# Fitting a nanobody to an AraC-type protein from Belliella

A phenylalanine sits on one helix of our target, an AraC-type DNA-binding protein from Belliella, at a site that mixes aromatic, aliphatic and charged side chains. The binder is a nanobody of 119 residues.

Target sequence: MLEENSNYKNFDLNLYTFAKMLGLSPRALSKIIHDSVKIGFRQFLNQFRIKKAIEFIQRHKDVYRVQKYAALVGYSSRVAFLNDFKNHLGQSPEIYLKLLSNIK

Starting nanobody: QVQLVESGGGLVQPGGSLRLSCAASGSISNILNMGWYRQAPGEQRESVASMLEVGVAIYADSVKGRFTISRDNAKNTVALQMNSLKPEDTAVYYCHAVSAVGYSLSQYWGQGTQVTVSS

Co-folded model of the target and the binder:
């Protein structure tokens, strides 16, 4: 039984909470993200989630179904995940997973 | 279980340099930000430097130009190169990570490493 852990707490995923964790005002964090990547916080989070989904798919291939990969990176809507994934990679996650599963 | 493991603290003369390192171990995913806070005696913990997953560094004004943060996303590590150290940099330095899982943010803290800059 492990009792000494890192200081861990769960918080709602939003701009205010994230900014607080970084020691910034929400306005400052929003500006940093916008100036750096030319998108809003929601789009920034979705790009990050899709990149992580690609990493998980590459690692685990057909071990999980597409819906599981979507959930692992924070999507509750399969349709939203499919759209964002296709916008990012140019292919649906189903096709991408199939291609990876056929590669030696 | 997730642990942040720090190293690199110590005693240094004013004008000297130190490099802090931190690695996240365990099943941690979707790390949005990794970086460093510090706390001097009698003061509140303050952000020093951090790096978003997309490679954007965020520095406190007091360390800009002297400290450089780097992050290896594949290894879940962050390092802080501290140059031109001053007595006011003396503090316990804590590694800090923020991850996203589902609709929640989780933050993790290391146990801290002492940095002392003798005057």
């Amino acid at each position: 039984m492990l009792e000494e852990n890192s200081n861990y707490k769960n918080f709602d995923l939003n701009l205010y909470t994230f900014a607080k964790m970084l020691g910034l005002s929400p306005r400052a964090l929003s500006k940093i993200i916008h100036d750096s990547v030319k998108i809003g916080f929601r789009q920034f989070l979705n790009q990050f989630r899709i990149k992580k989904a690609i990493e998980f798919i590459q690692r685990h291939k057909d071990v999980y179904r597409v819906q599981k990969y979507a959930a692992l990176v924070g999507y509750s809507s399969r349709v939203a995940f499919l759209n964002d994934f296709k916008n990012h990679l140019g292919q649906s996650p189903e096709i991408y997973l199939k291609l990876l599963s056929n590669i030696k | 279980q997730v642990q942040l493991v720090e190293s690199g603290g110590g005693l240094v003369q004013p004008g000297g340099s130190l490099r802090l390192s931190c690695a996240a171990s365990g099943s941690i995913s979707n790390i949005l930000n990794m970086g460093w806070y510090r706390q001097a005696p009698g003061e509140q913990r303050e952000s020093v430097a951090s790096m978003l997953e997309v490679g954007v560094a965020i520095y406190a004004d007091s360390v800009k130009g002297r400290f450089t943060i780097s992050r290896d996303n594949a290894k879940n590590t962050v390092a802080l190169q501290m140059n031109s150290l001053k007595p006011e940099d003396t503090a316990v330095y804590y590694c800090h990570a923020v991850s996203a899982v589902g609709y929640s943010l989780s933050q993790y803290w290391g146990q801290g490493t002492q940095v002392t800059v003798s005057s």

That phenylalanine is target F18. Numbering runs sequentially along each chain, not by an antibody scheme, and CDR1, CDR2 and CDR3 are the nanobody's binding loops. None of these binders has been made or assayed, so every structure and outcome is a prediction. Each variant is built on the best design so far, called the current lead, and compared with it.

## 1. L105→D

The starting nanobody has no reliably modelled position on the target, so the contacts of its CDR3 residue L105 are unknown. Does the L105→D variant still hold on as well as before?

Result: No, it is predicted to hold on less well. A charge replaces a hydrophobic side chain, but no dependable structure explains the loss.

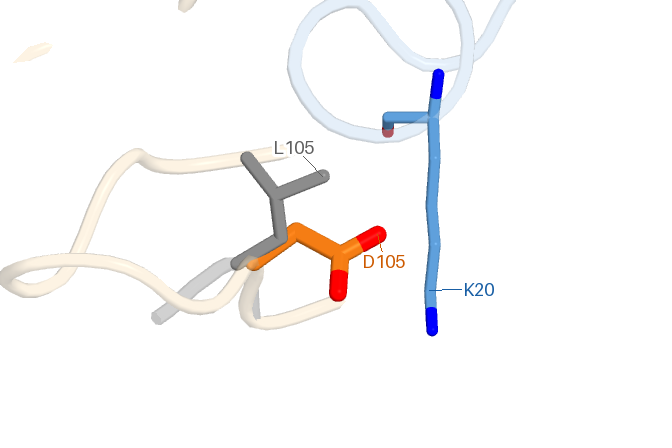
L105→D near target K20, with the old binder laid onto the new pose, the old side chain gray, the new one orange and the target residue blue. The close-ups each come from a single predicted structure, whose polar contacts are dashed; the text counts only contacts that most of the models share.

## 2. N33→D

N33 lies in CDR1, also without known partners. Could N33→D, which turns an amide into an acid, cost the binder some grip?

Result: Yes, the predicted grip loosens. The placement stays uncertain, and the starting design remains the current lead.

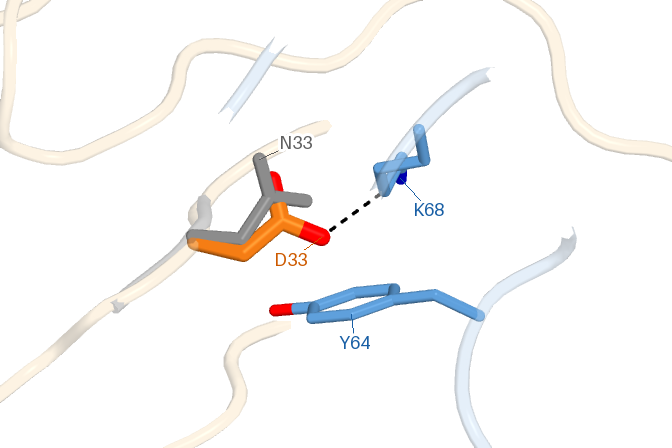
N33→D near target Y64 and K68, with the old binder overlaid on the new pose.

## 3. L32→T and S106→G

L32→T makes a CDR1 side chain smaller and more polar, while S106→G removes one from CDR3. True or false: together they change binding very little.

Result: False; predicted binding deteriorates. With paired edits and no settled pose, neither can be singled out.

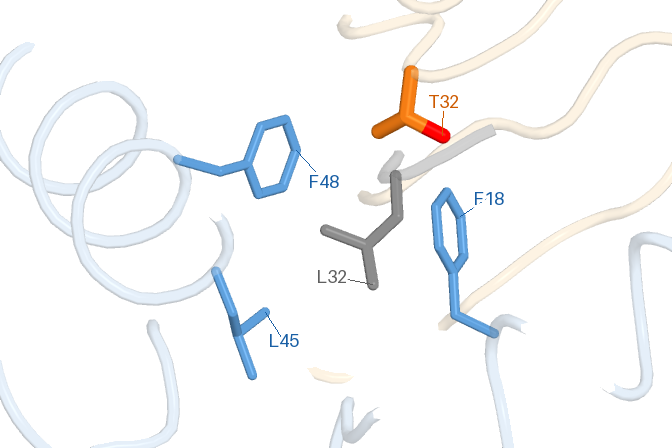
L32→T with target F18, L45 and F48.

## 4. H96→F

H96 sits at the start of CDR3. What would you expect if H96→F exchanged its polar ring for a hydrophobic one?

Result: Expect weaker binding, most likely. An extra hydrophobic ring here does not give the nanobody a definite place on the target.

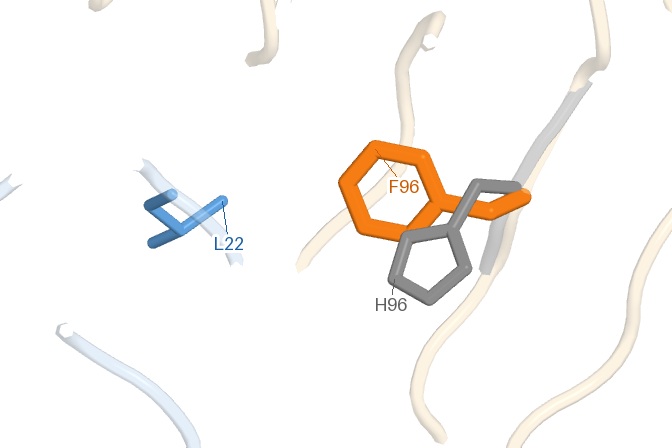
H96→F near target L22, with the old binder overlaid on the new pose.

## 5. V56→H

V56→H replaces a small hydrophobic side chain in CDR2 with a larger, polar ring. Is this variant worse at binding than the current lead?

Result: Yes, it is predicted to be worse. Its position is too uncertain to suggest why.

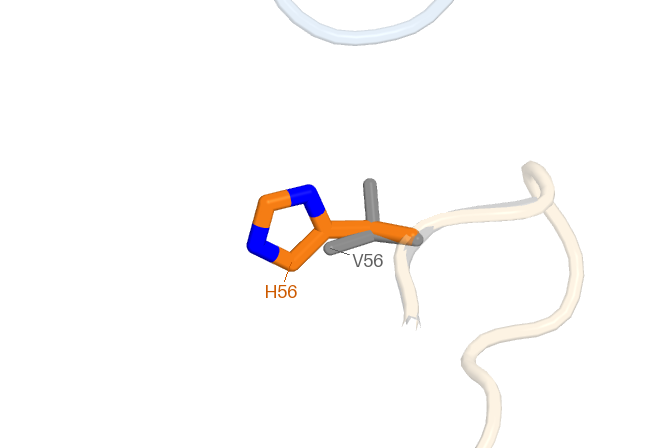
V56→H with the old binder overlaid on the new pose and no target residue near enough to draw.

## 6. L32→F, I58→E and S106→K

L32→F adds a ring to CDR1, I58→E a negative charge to CDR2, and S106→K a positive charge to CDR3. Does this variant hold on as well as the starting design?

Result: No, its modelled hold is weaker. There is still no trustworthy pose, and a joint loss says little about each edit alone.

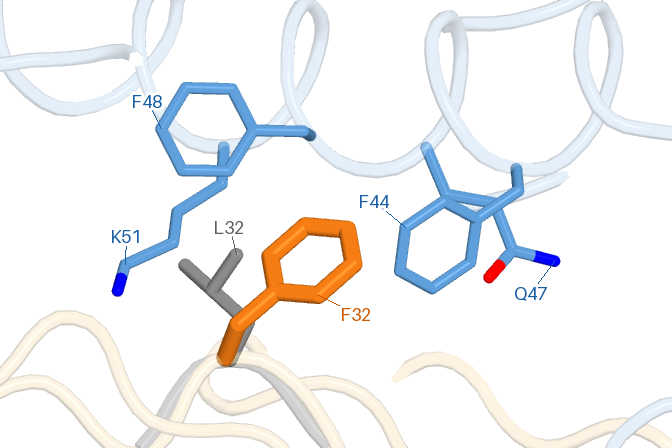
L32→F near target F44, Q47, F48 and K51, with the old binder overlaid on the new pose.

## 7. L52→F

L52 lies in CDR2, its contacts unknown. Could L52→F cost the binder some of its grip?

Result: No, the predicted grip tightens greatly. The nanobody now takes a well-defined position, with F52 against target F18, L22, L29 and F44. A broad, flat ring probably fills this hydrophobic patch among the helices better than leucine does. This variant becomes the current lead.

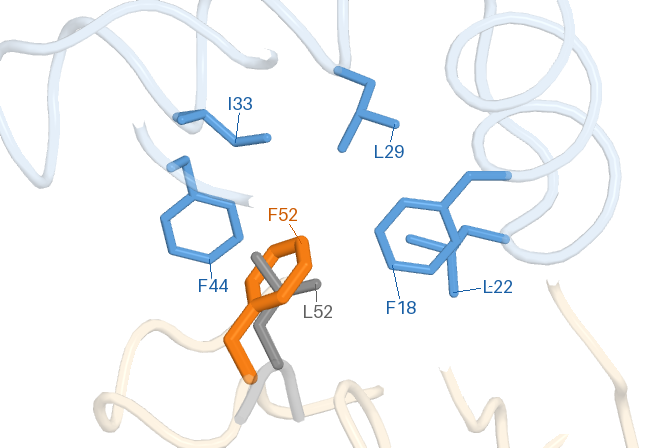
L52→F with target F18, L22, L29, I33 and F44.

## 8. V98→M, G102→T and S106→H

In CDR3, V98 rests against target F18 and M21, G102 grazes target V73 and G74, and S106 just reaches target M21. True or false: V98→M, G102→T and S106→H together change binding very little.

Result: False; computed binding deteriorates sharply. M98 keeps the same partners, T102 adds a faint contact with target R49, and H106 has no lasting partner. Elsewhere, binder N33 and F52 lose target F18, and binder L32 loses target F44. The bulkier CDR3 may unseat the other loops, though no single edit can be blamed.

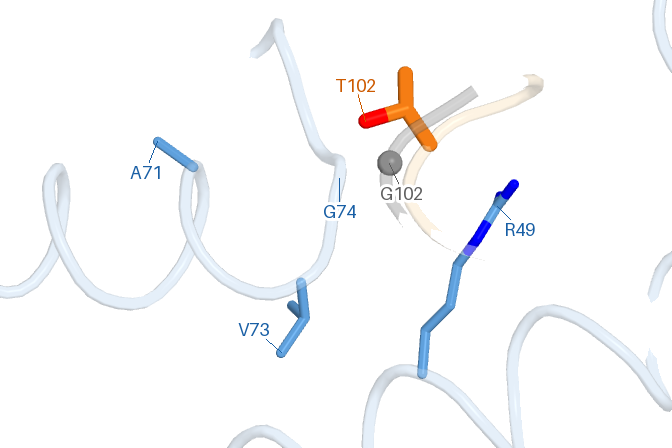
G102→T with target R49, A71, V73 and G74.

## 9. F52→L and Q107→D

Binder F52 nestles among target F18, L22, L29 and F44, and Q107 in CDR3 leans on target M21. What would you expect from F52→L with Q107→D?

Result: Expect much weaker binding. The well-defined pose disappears. Losing the ring is a likely cause, given variant 7, but the new charge may contribute.

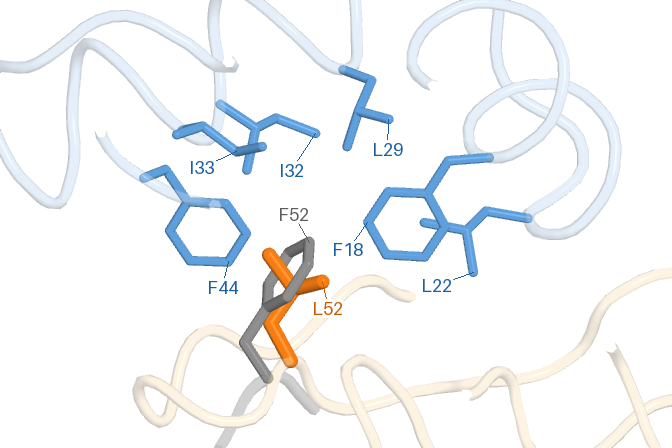
F52→L with target F18, L22, L29, I32, I33 and F44.

## 10. E53→Y and V98→I

E53 in CDR2 touches target F48 and forms salt bridges with target K51 and K52, though it lies near the like charge of target E55. Binder V98 meets target F18 and M21. Is the variant with E53→Y and V98→I worse at binding than the current lead?

Result: Yes, the prediction is worse. Y53 lies along target F48, K51 and K52 and hydrogen-bonds to E55, while I98 adds target L22. These gains may not repay the lost salt bridges. Binder A100 also loses target F48, and binder L105 loses target N14.

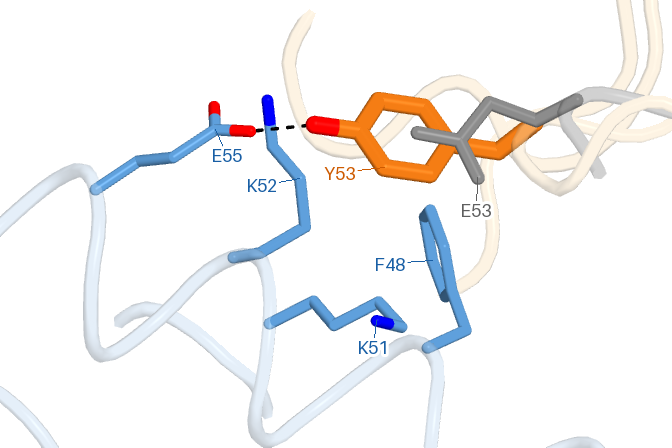
E53→Y with target F48, K51, K52 and E55.

## 11. L32→F

In the current lead, L32 in CDR1 sits against target F18, F44 and F48. With L32→F as the only edit, does the binder still hold on as well as before?

Result: Yes, and it is predicted to hold even better. F32 keeps those partners and adds target F41 and L45, probably filling the aromatic cluster more completely. Binder F52 also reaches target F41, and binder Y103 gains a backbone hydrogen bond with target G74 while losing one to N14.

The edit is carried forward. Its appearance in variant 6 came with other edits and without F52, so context evidently matters.

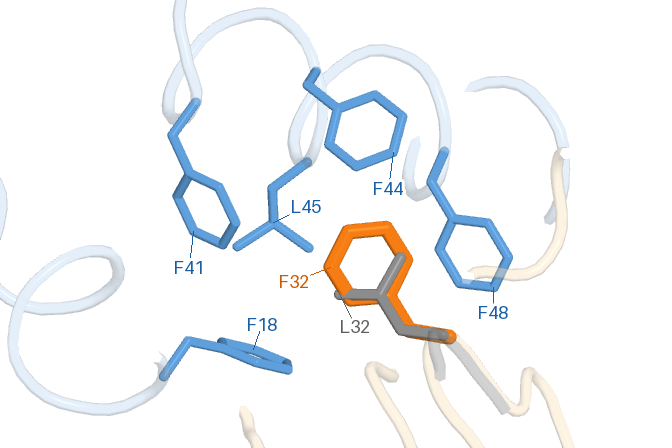
L32→F with target F18, F41, F44, L45 and F48.

## 12. V56→T

V56 in CDR2 rests on target S36. Could V56→T, which swaps a methyl for a hydroxyl, cost the binder some grip?

Result: Yes, the modelled grip loosens greatly. T56 keeps the contact and adds a hydrogen bond to target S36, but the nanobody shifts. Binder F52 loses target F41, binder G102 loses its backbone bond with target V73, and binder E53 again approaches target E55. The new bond seems to come at the expense of the wider fit.

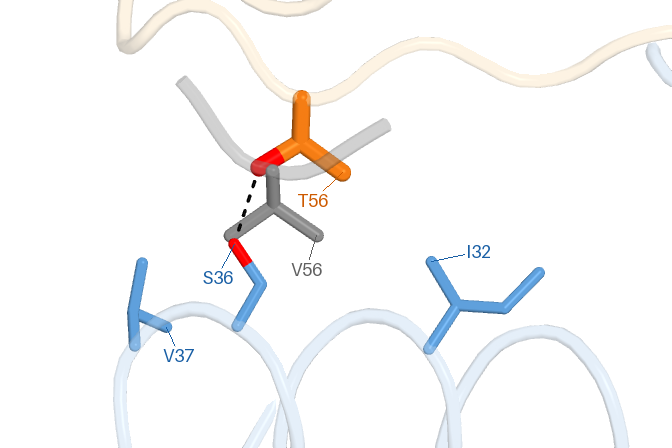
V56→T with target I32, S36 and V37.

## 13. F32→Y

Binder F32 is surrounded by target F18, F41, F44, L45 and F48. True or false: F32→Y changes binding very little.

Result: False; predicted binding deteriorates severely, and the nanobody can no longer be placed reliably. Tyrosine's hydroxyl probably finds neither room nor a hydrogen-bond partner among these nonpolar side chains.

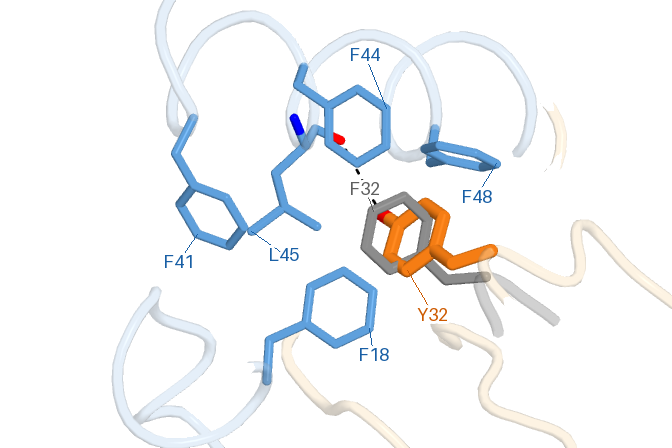
F32→Y with target F18, F41, F44, L45 and F48.

## 14. N30→S and A100→G

N30 in CDR1 lies against target F48 and K52, and A100 in CDR3 also meets target F48. What would you expect from shrinking both, with N30→S and A100→G?

Result: Expect stronger binding, probably. S30 only brushes target F48, K52 and F56, while the backbone of G100 hydrogen-bonds to target R49. Binder S29 gains a backbone hydrogen bond to target K52, and binder V101 settles against target K52 and V73, although binder Y103 gives up contacts. Smaller residues may let the loop backbones approach more closely. Both edits join the current lead, their separate contributions unknown.

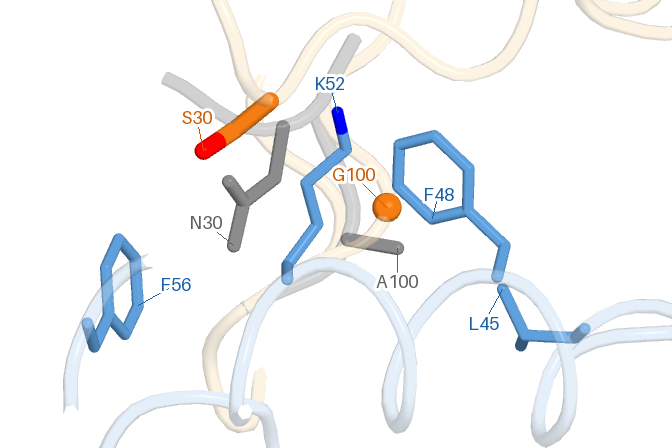
A100→G and N30→S with target L45, F48, K52 and F56.

## 15. L105→F

L105 in CDR3 touches target N14, T17 and F18. Is the L105→F variant worse at binding than the current lead?

Result: Yes, it is computed to be worse. F105 moves to target F11, L13, L45 and F48, forming a backbone hydrogen bond with F11, and the pose changes. Binder F52 loses target F41, and binder G100 loses its bond to target R49. The ring apparently finds its new partners by pulling the nanobody out of a better arrangement.

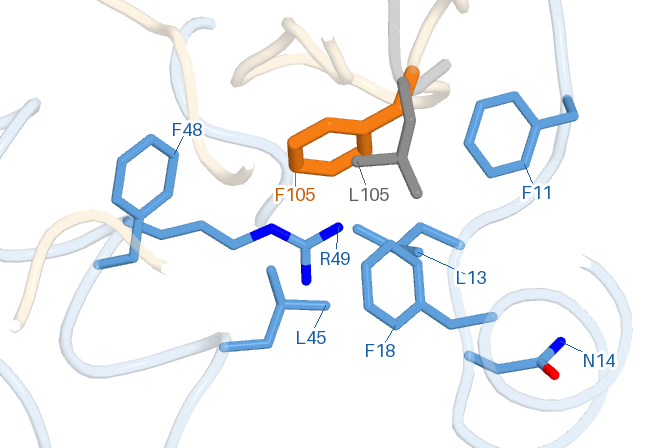
L105→F with target F11, L13, N14, F18, L45, F48 and R49.

## 16. I28→T

I28 in CDR1 makes no consistent contact with the target. Does the I28→T variant still hold on as well as before?

Result: Yes, about as well, by prediction. T28 finds no regular partner either, which probably explains the indifference. The current lead keeps I28.

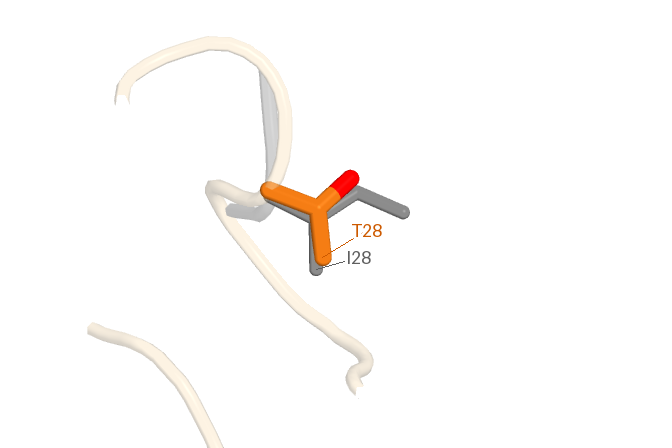
I28→T, with no target residue near enough to draw.

## 17. I31→F, N33→L and Y103→Q

In CDR1, I31 grazes target F48 and N33 rests on target F18. In CDR3, Y103 lies against target A71 and S76. Could I31→F, N33→L and Y103→Q together cost the binder some grip?

Result: No, the predicted grip tightens. F31 still only skims target F48, L33 stays on target F18, and Q103 has no persistent contact. Binder F52 trades target F18 for L22 and L29, and binder S30 takes over from S29 in hydrogen-bonding to target K52. Leucine plausibly suits the ring of F18 better than a polar amide does, but no variant isolates that edit. All three are carried forward.

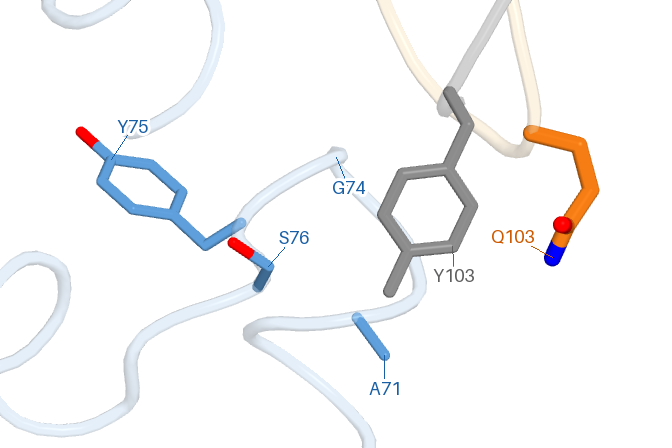
Y103→Q with target A71, G74, Y75 and S76.

## 18. L33→A, F52→N and Q107→R

Binder L33 touches target F18, binder F52 sits among target L22, L29, I33, F41 and F44, and binder Q107 meets target M21. True or false: L33→A, F52→N and Q107→R together change binding very little.

Result: False; modelled binding falls steeply, and no dependable pose remains. A small polar residue in place of F52 is a likely cause, consistent with variants 7 and 9, though the other edits may share the blame.

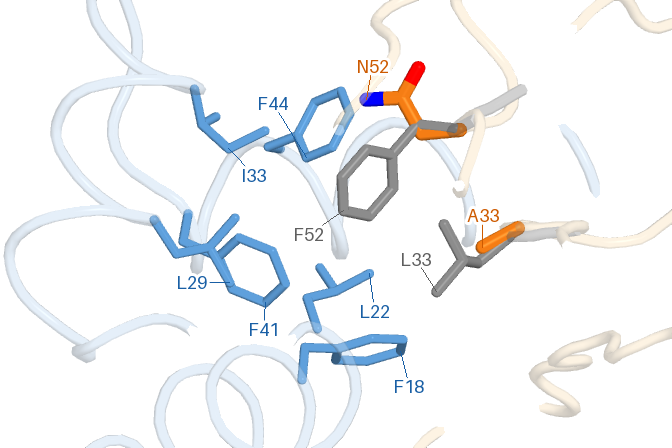
F52→N and L33→A with target F18, L22, L29, I33, F41 and F44, the variant laid onto the earlier design's pose.

## 19. I28→Q

In the current lead, I28 in CDR1 now lies against target R59. What would you expect from I28→Q?

Result: Expect roughly unchanged binding. Q28 hydrogen-bonds to target R59, apparently an even exchange for the lost packing. The edit is not kept.

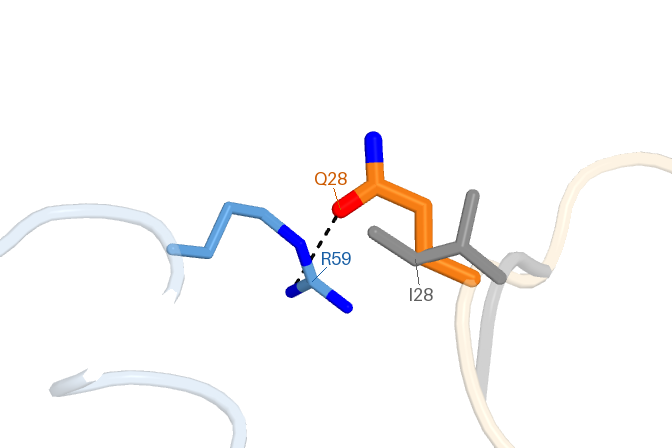
I28→Q with target R59.

## What this target wants from a binder

The best design is variant 17, predicted to bind far better than the start and with a confidently modelled interface. It carries N30→S, I31→F, L32→F, N33→L, L52→F, A100→G and Y103→Q.

Final nanobody: QVQLVESGGGLVQPGGSLRLSCAASGSISSFFLMGWYRQAPGEQRESVASMFEVGVAIYADSVKGRFTISRDNAKNTVALQMNSLKPEDTAVYYCHAVSGVGQSLSQYWGQGTQVTVSS

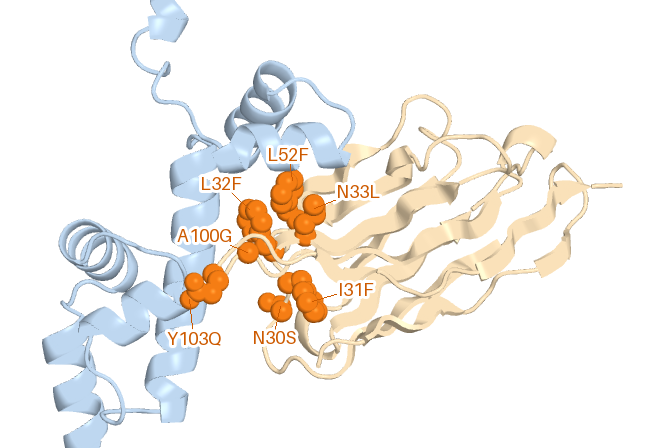
The final complex, with the target pale blue, the binder pale orange and side chains that differ from the start as orange spheres.

Above all, the predictions favor phenylalanine at binder positions 52 and 32, each supported by a single-edit variant. F52 covers target L22, L29, I33, F41 and F44, while F32 meets target F18, F41, F44, L45 and F48. Around these rings, the best design places aliphatic side chains: binder L33, V98 and L105 all touch target F18.

At the polar rim, the favored design has an acid at binder position 53, forming a salt bridge with target K51. Small residues at binder positions 30 and 100, favored as a pair, hydrogen-bond to target K52 and R49 respectively. Binder position 28 tolerates the polar replacements tried.

The predictions argue against polar groups at binder positions 32, 52 and 56, against an acid or a ring at 105, and against enlarging several CDR3 residues at once. They favor filling the hydrophobic patch and preserving that fit, since a new hydrogen bond or ring can cost more than it gains when the whole nanobody moves.